# Side-chain swaps in an antibody Fv against a TIGR02450 family Trp-rich protein

The target is a TIGR02450 family Trp-rich protein: MNRLNPRKLLLSKWTAAHPQRREKHFLVTELFCDEEGTVLDIELQAVLTRRCQRLSWQTLQNDSEWRMGWR

The starting Fv, numbered sequentially along each of VH and VL: VH: QVQLVQSGGGLVQPGGSLRVSCAASGFPFRIFVMDWVRQAPGKGFEWVGRSYLLRGRDTTEYAASVRGRFTISRHTSEDLLYLELNTVKTEDTAVYFCARGIGFDEFEPDRGVLFDIWGQGTMVTVSS VL: DIQMTQSPSSVSASVGDRVIITCRASQGISDELAWYQQKPGRAPRLLIYDASDLLSGVPSRFSGRGSGTEFTLTINSLQPEDFATYYCQQSDSFPATFGGGTKVEIK

Computed backbone of the complex, before any changes:
């Protein structure tokens, strides 16, 4: 499990361990918070396709699917 | 719109100096490695050098053919990348491209990158 | 530095032809190879990365294959807009190194 501080995820670089749609390298481009300032979701952009998806920030904790950095 | 727009260039005498600029827009410039790559007339590409931030500080690397003569720098708050060519030689005549590198890990800088966004190129001619 | 050798240096072809371009690396680079298209007076355009993965917006008539030291770019049913020079580039190790290019021109 990746140990993450969700407040520090903005502009972090990620690599899919099992690329789908030929998308390997990703960037966190936005954080989505509740009214209390708690981070709930992120916007994750596939850098080469520019496709964005909105995910729970905890999705990146799964180290079998997500590696920190562009590897 | 993600783009790199270049400016500068032109004619310079051997031993002279020249600056080429590259303006980034549409992406978070400070977190991307940026390379300079040149193409001599009728020839292929030669990597020239790179700039990236490591812990907030500019780190640069240069090809042996230009080390000591060329300087790469950033004006990070304005999303500008510079290449300063000094003590130029006729073999420096080329179109100079700035390019955004993908797949770079600043903690493993010996790994390679691919270039998804290129500037339009800037011609530098070194002639007496 | 990893040297990249590209062949042929040029090919004359007609619209509709199948064109195959070969790239060889001086050492193993797994699948870490990119292909670029360049038209005269323009910047290169990334077509393929990791040997076989097409960028979004690249026509499906382009395909890439290979791993290790031997790689090919194939253009099936050449179109008028495909007349250009093609370059391979290894993305395995710093510094970036490029093949010498293959010019695809009208027969």
């Amino acid at each position: 499990m990746n140990r993450l501080n969700p407040r520090k995820l903005l502009l972090s670089k990620w690599t899919a361990a099992h690329p789908q749609r030929r998308e390997k390298h990703f960037l966190v481009t936005e954080l989505f918070c509740d009214e209390e300032g708690t981070v709930l979701d992120i916007e994750l952009q596939a850098v080469l396709t520019r496709r964005c998806q909105r995910l729970s920030w905890q999705t990146l904790q799964n180290d079998s699917e997500w590696r920190m950095g562009w590897r | 719109q993600v783009q790199l727009v270049q400016s500068g260039g032109g004619l310079v005498q051997p031993g002279g100096s020249l600056r080429v600029s590259c303006a980034a827009s549409g992406f978070p410039f400070r977190i991307f490695v940026m390379d300079w790559v040149r193409q001599a007339p009728g020839k292929g590409f030669e990597w020239v050098g790179r700039s990236y931030l490591l812990r907030g500080r500019d780190t640069t690397e240069y090809a042996a053919s230009v080390r000591g003569r060329f300087t790469i720098s950033r004006h990070t708050s304005e999303d500008l990348l510079y290449l300063e060519l000094n003590t130029v030689k006729t073999e420096d005549t080329a179109v100079y491209f700035c390019a955004r590198g993908i797949g770079f890990d600043e903690f493993e800088p010996d790994r390679g990158v691919l270039f998804d966004i290129w500037g339009q190129g800037t011609m530098v001619t070194v002639s007496s | 530095d990893i040297q990249m050798t590209q062949s042929p240096s040029s090919v004359s072809a007609s619209v509709g032809d199948r064109v195959i371009i070969t790239c060889r690396a001086s050492q193993g680079i797994s699948d870490e190879l990119a292909w670029y298209q360049q038209k005269p007076g323009r910047a290169p355009r990334l077509l393929i990365y990791d040997a076989s993965d097409l960028l979004s917006g690249v026509p499906s008539r382009f395909s890439g294959r290979g791993s290790g030291t031997e790689f090919t770019l194939t253009i099936n049913s050449l179109q008028p807009e495909d007349f250009a020079t093609y370059y391979c580039q290894q993305s395995d190790s710093f510094p970036a190194t490029f093949g010498g290019g293959t010019k695809v021109e009208i027969k």

All structures and binding outcomes here are computed predictions, not measurements.

## The light-chain edge and the CDR-H3 loop

VL Tyr49 touches target Leu48 and hydrogen-bonds to the backbone of target Arg22, VL Asp53 forms a salt bridge with that arginine, and VL Ser56 has no steady contact. What follows from VL p.Tyr49His, p.Asp53Arg and p.Ser56Gly, together with VH p.Ile31Ser against target Leu11, Lys13 and Leu27?

Prediction: The candidate scores far below the starting design, which remains the parent, the design on which swaps are made. No reliable pose emerges. Repulsion between arginines and lost nonpolar packing are both plausible causes.

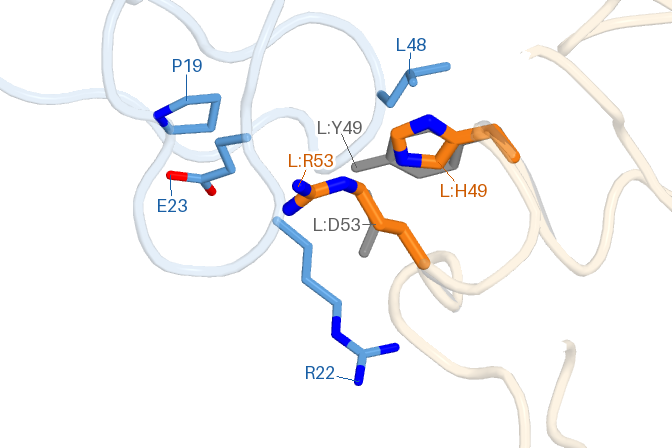
VL p.Tyr49His and p.Asp53Arg overlaid on the parent's pose, with old side chains gray, new ones orange, and target Pro19, Arg22, Glu23 and Leu48 blue. The close-ups each come from a single predicted structure, whose polar contacts are dashed; the text counts only contacts that most of the models share.

VH Phe107 makes no lasting contact with the target. What does p.Phe107Asp do?

Prediction: A much weaker binder is expected, with no dependable placement. Contacts do not explain this, though the ring may help shape CDR-H3.

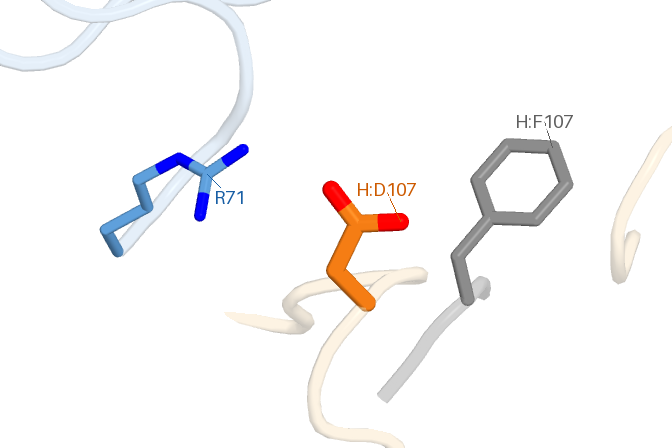
VH p.Phe107Asp overlaid on the parent's pose, with target Arg71.

VH Phe104 grazes target Lys13 and Trp70. How does adding a hydroxyl through p.Phe104Tyr fare?

Prediction: It scores below the parent. Its pose is uncertain, and such faint contacts offer no clear reason.

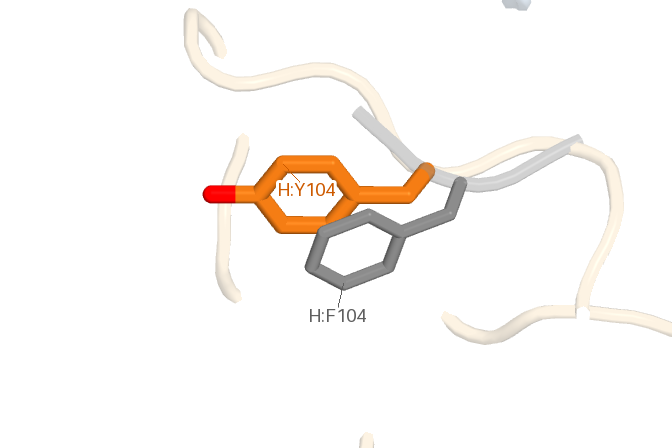
A close-up of VH p.Phe104Tyr.

## CDR-H1 and the surface around target Leu27

VH Pro28 rests on target Leu11 and Leu27, while VH Ile117 brushes target Arg50. What comes of p.Pro28Arg with p.Ile117Ala?

Prediction: The pair scores far below the parent and cannot be placed confidently. A long, charged arginine probably suits the leucines less than a compact proline, although either swap could be responsible.

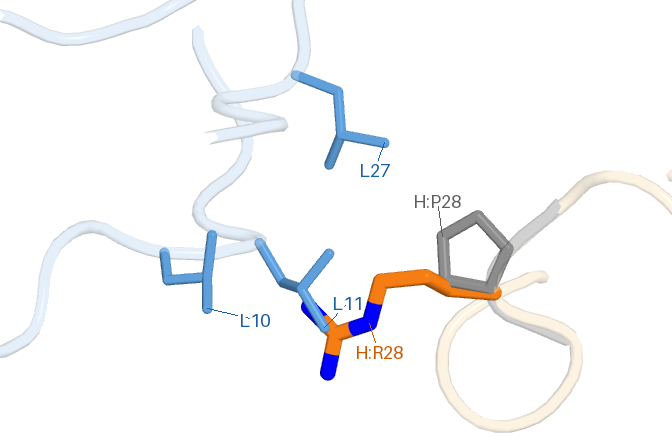
VH p.Pro28Arg on the parent's pose, with target Leu10, Leu11 and Leu27.

VH Phe32 lies against target Leu27, Val47 and Trp70, and VH Asp105 skims target Trp70 and Arg71. VH Arg111 meets that like-charged arginine, while VL Ser52 has a backbone hydrogen bond to target Arg22. What happens with VH p.Phe32Ala, p.Asp105Asn and p.Arg111Glu plus VL p.Ser52Arg?

Prediction: This is expected to be a much weaker binder, and its pose is unresolved. Losing the aromatic ring may outweigh any better charge pairing, but no swap is isolated.

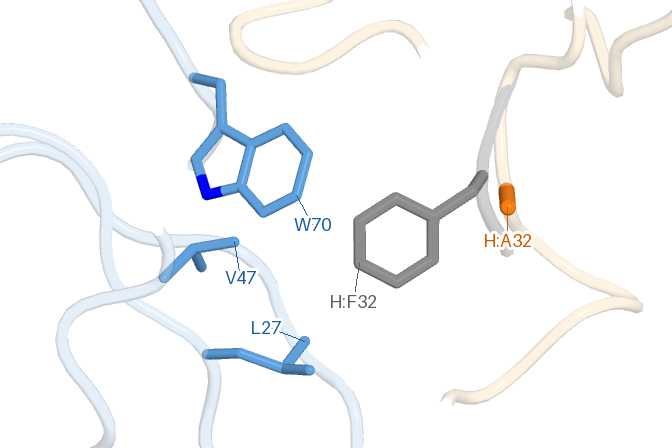
VH p.Phe32Ala on the parent's pose, with target Leu27, Val47 and Trp70.

VH Ile31 contacts target Leu11, Lys13 and Leu27, with a backbone hydrogen bond to the lysine. VH Leu114 touches target Leu48, while VH Tyr52 and VL Phe94 lack steady contacts. What about VH p.Ile31Val, p.Tyr52Ala and p.Leu114Ile with VL p.Phe94Ala?

Prediction: The candidate scores above the parent and replaces it, carrying all four swaps forward. VH Val31 keeps the old contacts and adds target Trp70, VH Ile114 still meets target Leu48, and VH Arg111 stops pressing on target Arg71. A snugger fit or less repulsion may help, but the credit belongs to the set.

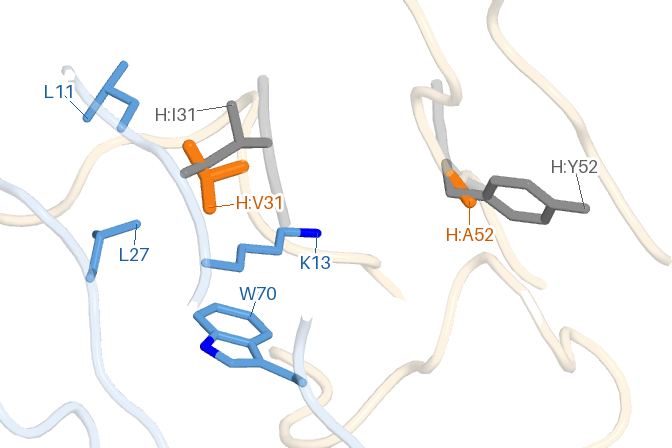
VH p.Ile31Val and p.Tyr52Ala, with target Leu11, Lys13, Leu27 and Trp70.

VH Val31 now sits among target Leu11, Lys13, Leu27 and Trp70, and VH Gly103 grazes target His25 and Trp70. VL Asp53 pairs with target Arg22, which VL Leu54 brushes. How do VH p.Val31Ala and p.Gly103His fare with VL p.Asp53Thr and p.Leu54Val?

Prediction: A weaker binder is expected. VH Ala31 keeps only the backbone hydrogen bond, and VL Thr53 touches target Arg22 without a salt bridge. The other new residues make only faint contacts, so lost packing and charge pairing are likely costs.

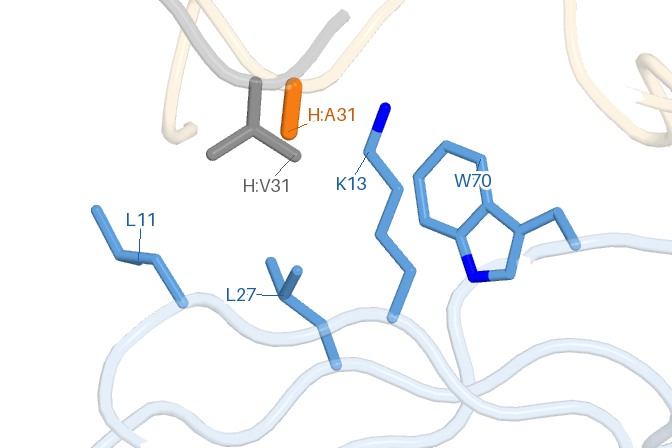
VH p.Val31Ala, with target Leu11, Lys13, Leu27 and Trp70.

What if VH p.Val31Gln changes that same packed valine, while VL p.Asp53Gly changes the partner of target Arg22?

Prediction: The result falls far below the parent, with no trustworthy pose. Glutamine may be too long and polar for the site, and glycine cannot form the salt bridge.

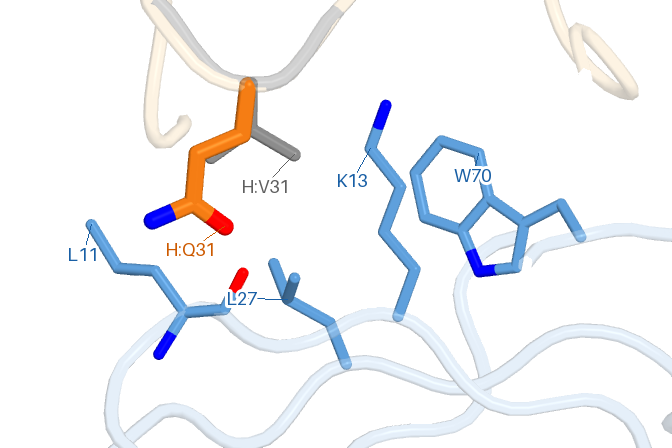
VH p.Val31Gln on the parent's pose, with target Leu11, Lys13, Leu27 and Trp70.

VH Pro28 covers target Leu11 and Leu27. VH Phe104 and Asp105 skim target Trp70, the aspartate also brushing target Arg71, and VH Phe107 has no steady partner. What do p.Pro28Ser, p.Phe104Gly, p.Asp105Ser and p.Phe107Tyr do together?

Prediction: They score far below the parent. VH Tyr107 gains contact with target Arg71, but VH Ser28 scarcely reaches target Leu11. Uncovering the leucines may be costly, as may loosening CDR-H3 with glycine.

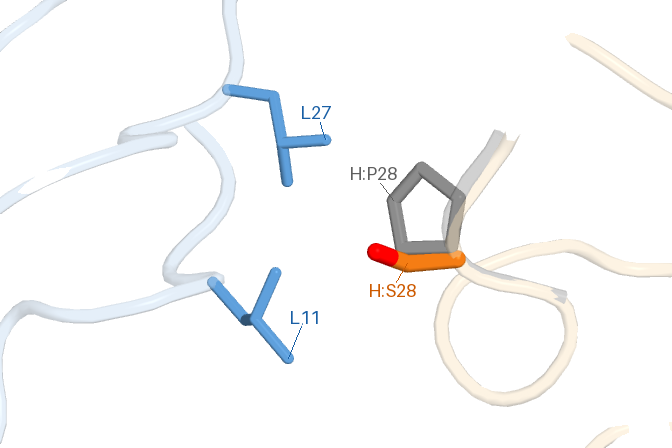
VH p.Pro28Ser, with target Leu11 and Leu27.

VH Val31 lies beside target Lys13 and its nonpolar neighbors, and VH Ile102 leans on target Leu48. What follows from p.Val31Lys with p.Ile102Ser?

Prediction: The candidate is expected to be a much weaker binder and finds no convincing pose. Setting lysine beside lysine while removing nonpolar packing probably explains it.

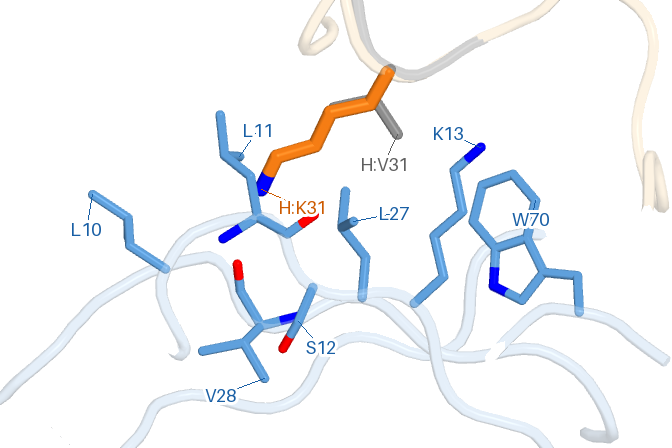
VH p.Val31Lys on the parent's pose, with target Leu11, Lys13, Leu27, Trp70 and neighbors.

## CDR-H3 and target Val47 and Leu48

VH Arg100 only just reaches target Val47. What does p.Arg100Leu do?

Prediction: It scores far below the parent. The leucine grazes target Arg50, and contacts rearrange elsewhere. Despite some gains, VH Val31 loses target Leu11, VH Asp116 loses target Leu48, and VL Tyr49 loses its hydrogen bond. The arginine may therefore organize the surrounding loops.

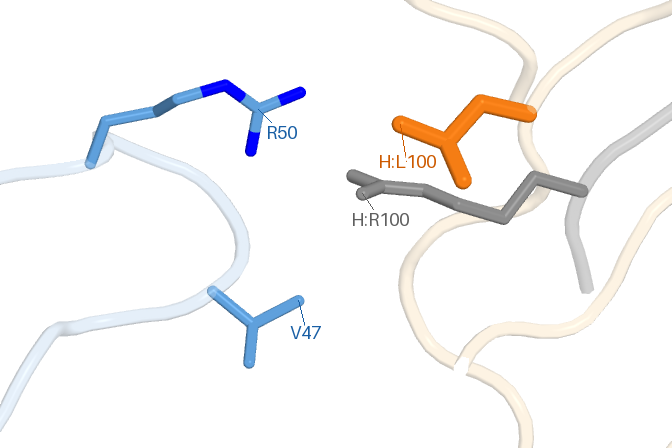
VH p.Arg100Leu, with target Val47 and Arg50.

Neither VH Glu108 nor VL Ser93 steadily touches the target. What comes of VH p.Glu108Asp with VL p.Ser93Arg?

Prediction: A stronger binder is expected, and it becomes the parent. Neither new residue makes steady contact. Target Arg22 trades a backbone hydrogen bond with VL Ser52 for one with VL Leu54 and loses its salt bridge to VL Asp53. These contacts do not explain the gain.

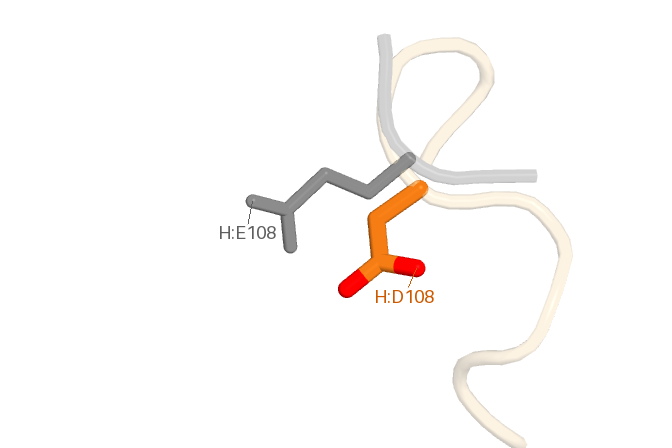
A close-up of VH p.Glu108Asp.

In this parent, VH Ile102 rests against target Val47 and Leu48. How does p.Ile102Phe fare?

Prediction: It scores below the parent. The ring keeps both contacts and adds target His25, and VH Glu106 gains bonds to target Lys13 and Trp70. However, VH Val31 loses that tryptophan, suggesting that the extra bulk disturbs neighboring packing.

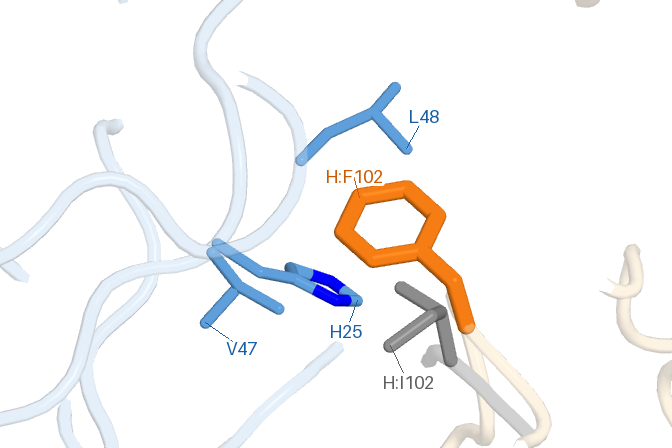
VH p.Ile102Phe, with target His25, Val47 and Leu48.

What about VH p.Ile102Gly at the same site, with VL p.Leu54Arg where the backbone bonds to target Arg22?

Prediction: This is expected to be a much weaker binder. The pose shifts, both new residues make only glancing contact, and VH Val31 loses target Leu11 and Trp70. Glycine probably leaves a gap, though the arginine may contribute.

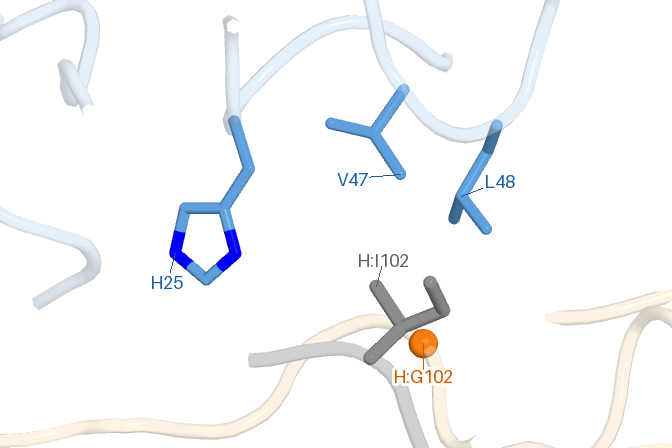
VH p.Ile102Gly, with target His25, Val47 and Leu48.

## Where CDR-H1 and CDR-H3 meet

VH Val31 and Phe32 both touch target Leu27 and Trp70. What happens with p.Val31Ile and p.Phe32Tyr?

Prediction: The pair lands far below the parent, without a reliable pose. The starting design accommodates isoleucine, so suspicion falls on tyrosine, whose hydroxyl may be hard to bury here.

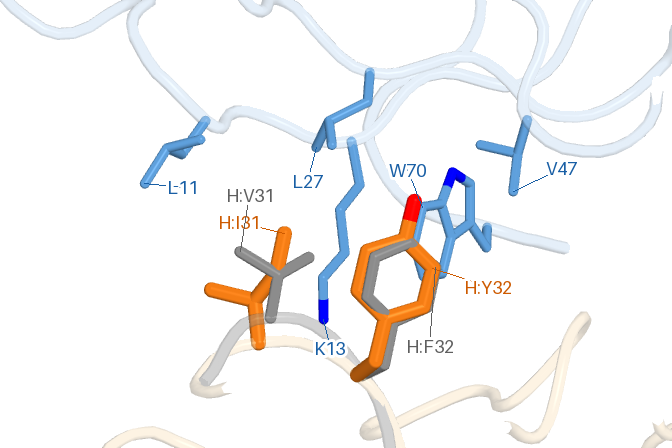
VH p.Val31Ile and p.Phe32Tyr on the parent's pose, with target Leu11, Lys13, Leu27, Val47 and Trp70.

VH Ile102 still lies on target Val47 and Leu48. What does p.Ile102Val do?

Prediction: It scores above the parent and is carried forward. Valine keeps both contacts, while target Arg22 regains its salt bridge with VL Asp53 and loses its bond to VL Leu54. A smaller branched side chain seems to fill the space without crowding it.

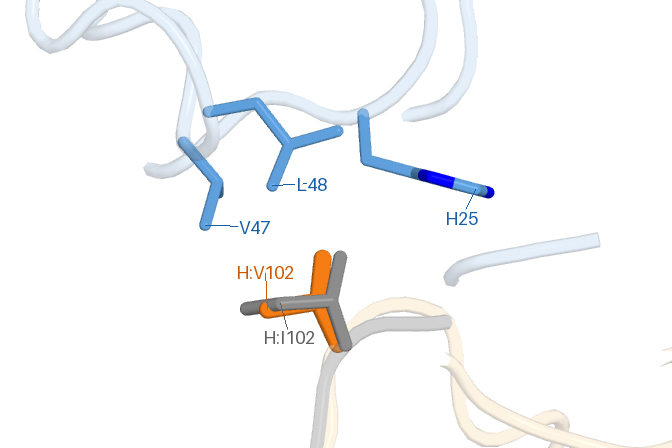
VH p.Ile102Val, with target His25, Val47 and Leu48.

VH Phe32 and Val102 share target Val47, while VH Val102, VH Asp116 and VL Tyr49 surround target Leu48. What follows from VH p.Phe32Tyr, p.Val102Met and p.Asp116Trp with VL p.Tyr49Asp?

Prediction: A much weaker binder is expected, with no settled pose. The larger VH residues may crowd the site while VL loses a useful ring.

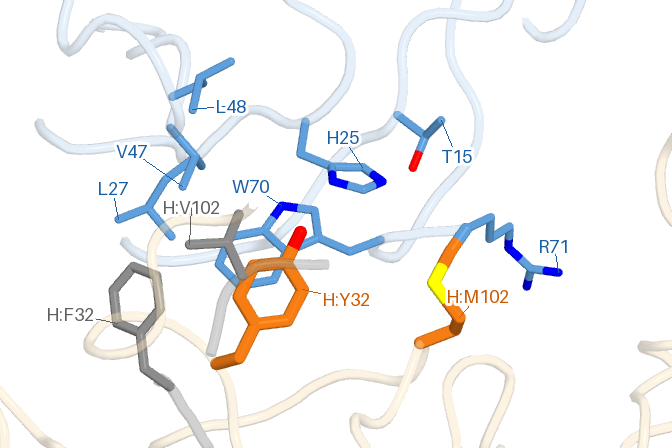
VH p.Phe32Tyr and p.Val102Met, with target His25, Leu27, Val47, Leu48, Trp70 and neighbors.

VH Arg30 brushes target Leu11, part of the patch holding VH Val31. How do p.Arg30Met and p.Val31Ser fare?

Prediction: They score far below the parent. Methionine makes no steady contact, and serine keeps only the backbone hydrogen bond to target Lys13. As with alanine, lost packing at VH position 31 is the likely cost.

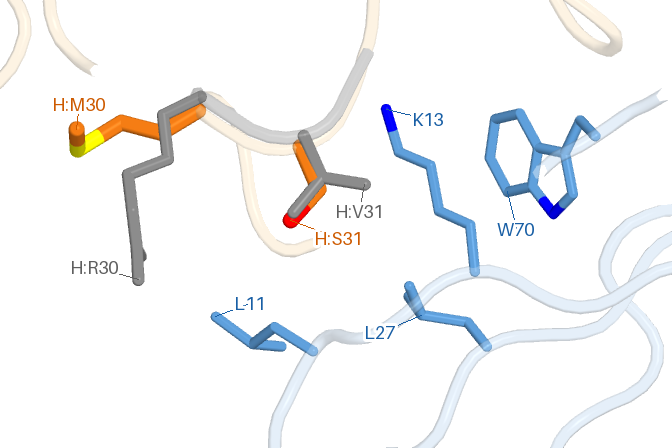
VH p.Val31Ser and p.Arg30Met, with target Leu11, Lys13, Leu27 and Trp70.

## The whole interface

The best design carries VH p.Ile31Val, p.Tyr52Ala, p.Ile102Val, p.Glu108Asp and p.Leu114Ile with VL p.Ser93Arg and p.Phe94Ala. It scores far above the start, and its interface is predicted with moderate confidence.

Its sequence: VH: QVQLVQSGGGLVQPGGSLRVSCAASGFPFRVFVMDWVRQAPGKGFEWVGRSALLRGRDTTEYAASVRGRFTISRHTSEDLLYLELNTVKTEDTAVYFCARGVGFDEFDPDRGVIFDIWGQGTMVTVSS VL: DIQMTQSPSSVSASVGDRVIITCRASQGISDELAWYQQKPGRAPRLLIYDASDLLSGVPSRFSGRGSGTEFTLTINSLQPEDFATYYCQQSDRAPATFGGGTKVEIK

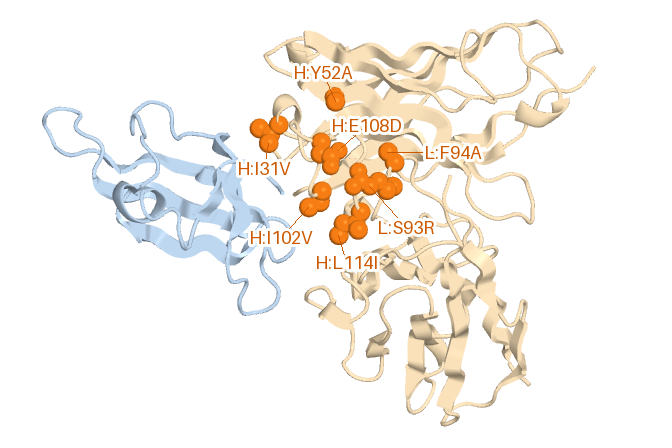
The final complex, with the target pale blue, the binder pale orange and side chains that differ from the start as orange spheres.

The predictions favor closely fitted nonpolar side chains: VH Pro28, Val31 and Phe32 over the patch formed by target Leu11, Leu27 and Trp70, and VH Val102 on target Val47 and Leu48. Single swaps make VH position 102 the clearest case, with valine ahead of isoleucine and isoleucine ahead of phenylalanine. VH Ile114 and Asp116 and VL Tyr49 and Leu55 complete the packing around target Leu48. An acidic VL Asp53 appears to suit target Arg22, although one improved candidate lacks their salt bridge.

The predictions disfavor tiny, polar or charged residues at VH position 31 and the replacements tried for VH Pro28 and Phe32, though that evidence comes from combined swaps. They also favor keeping VH Arg100, Phe104 and Phe107, where single swaps weaken predicted binding despite little direct contact with the target.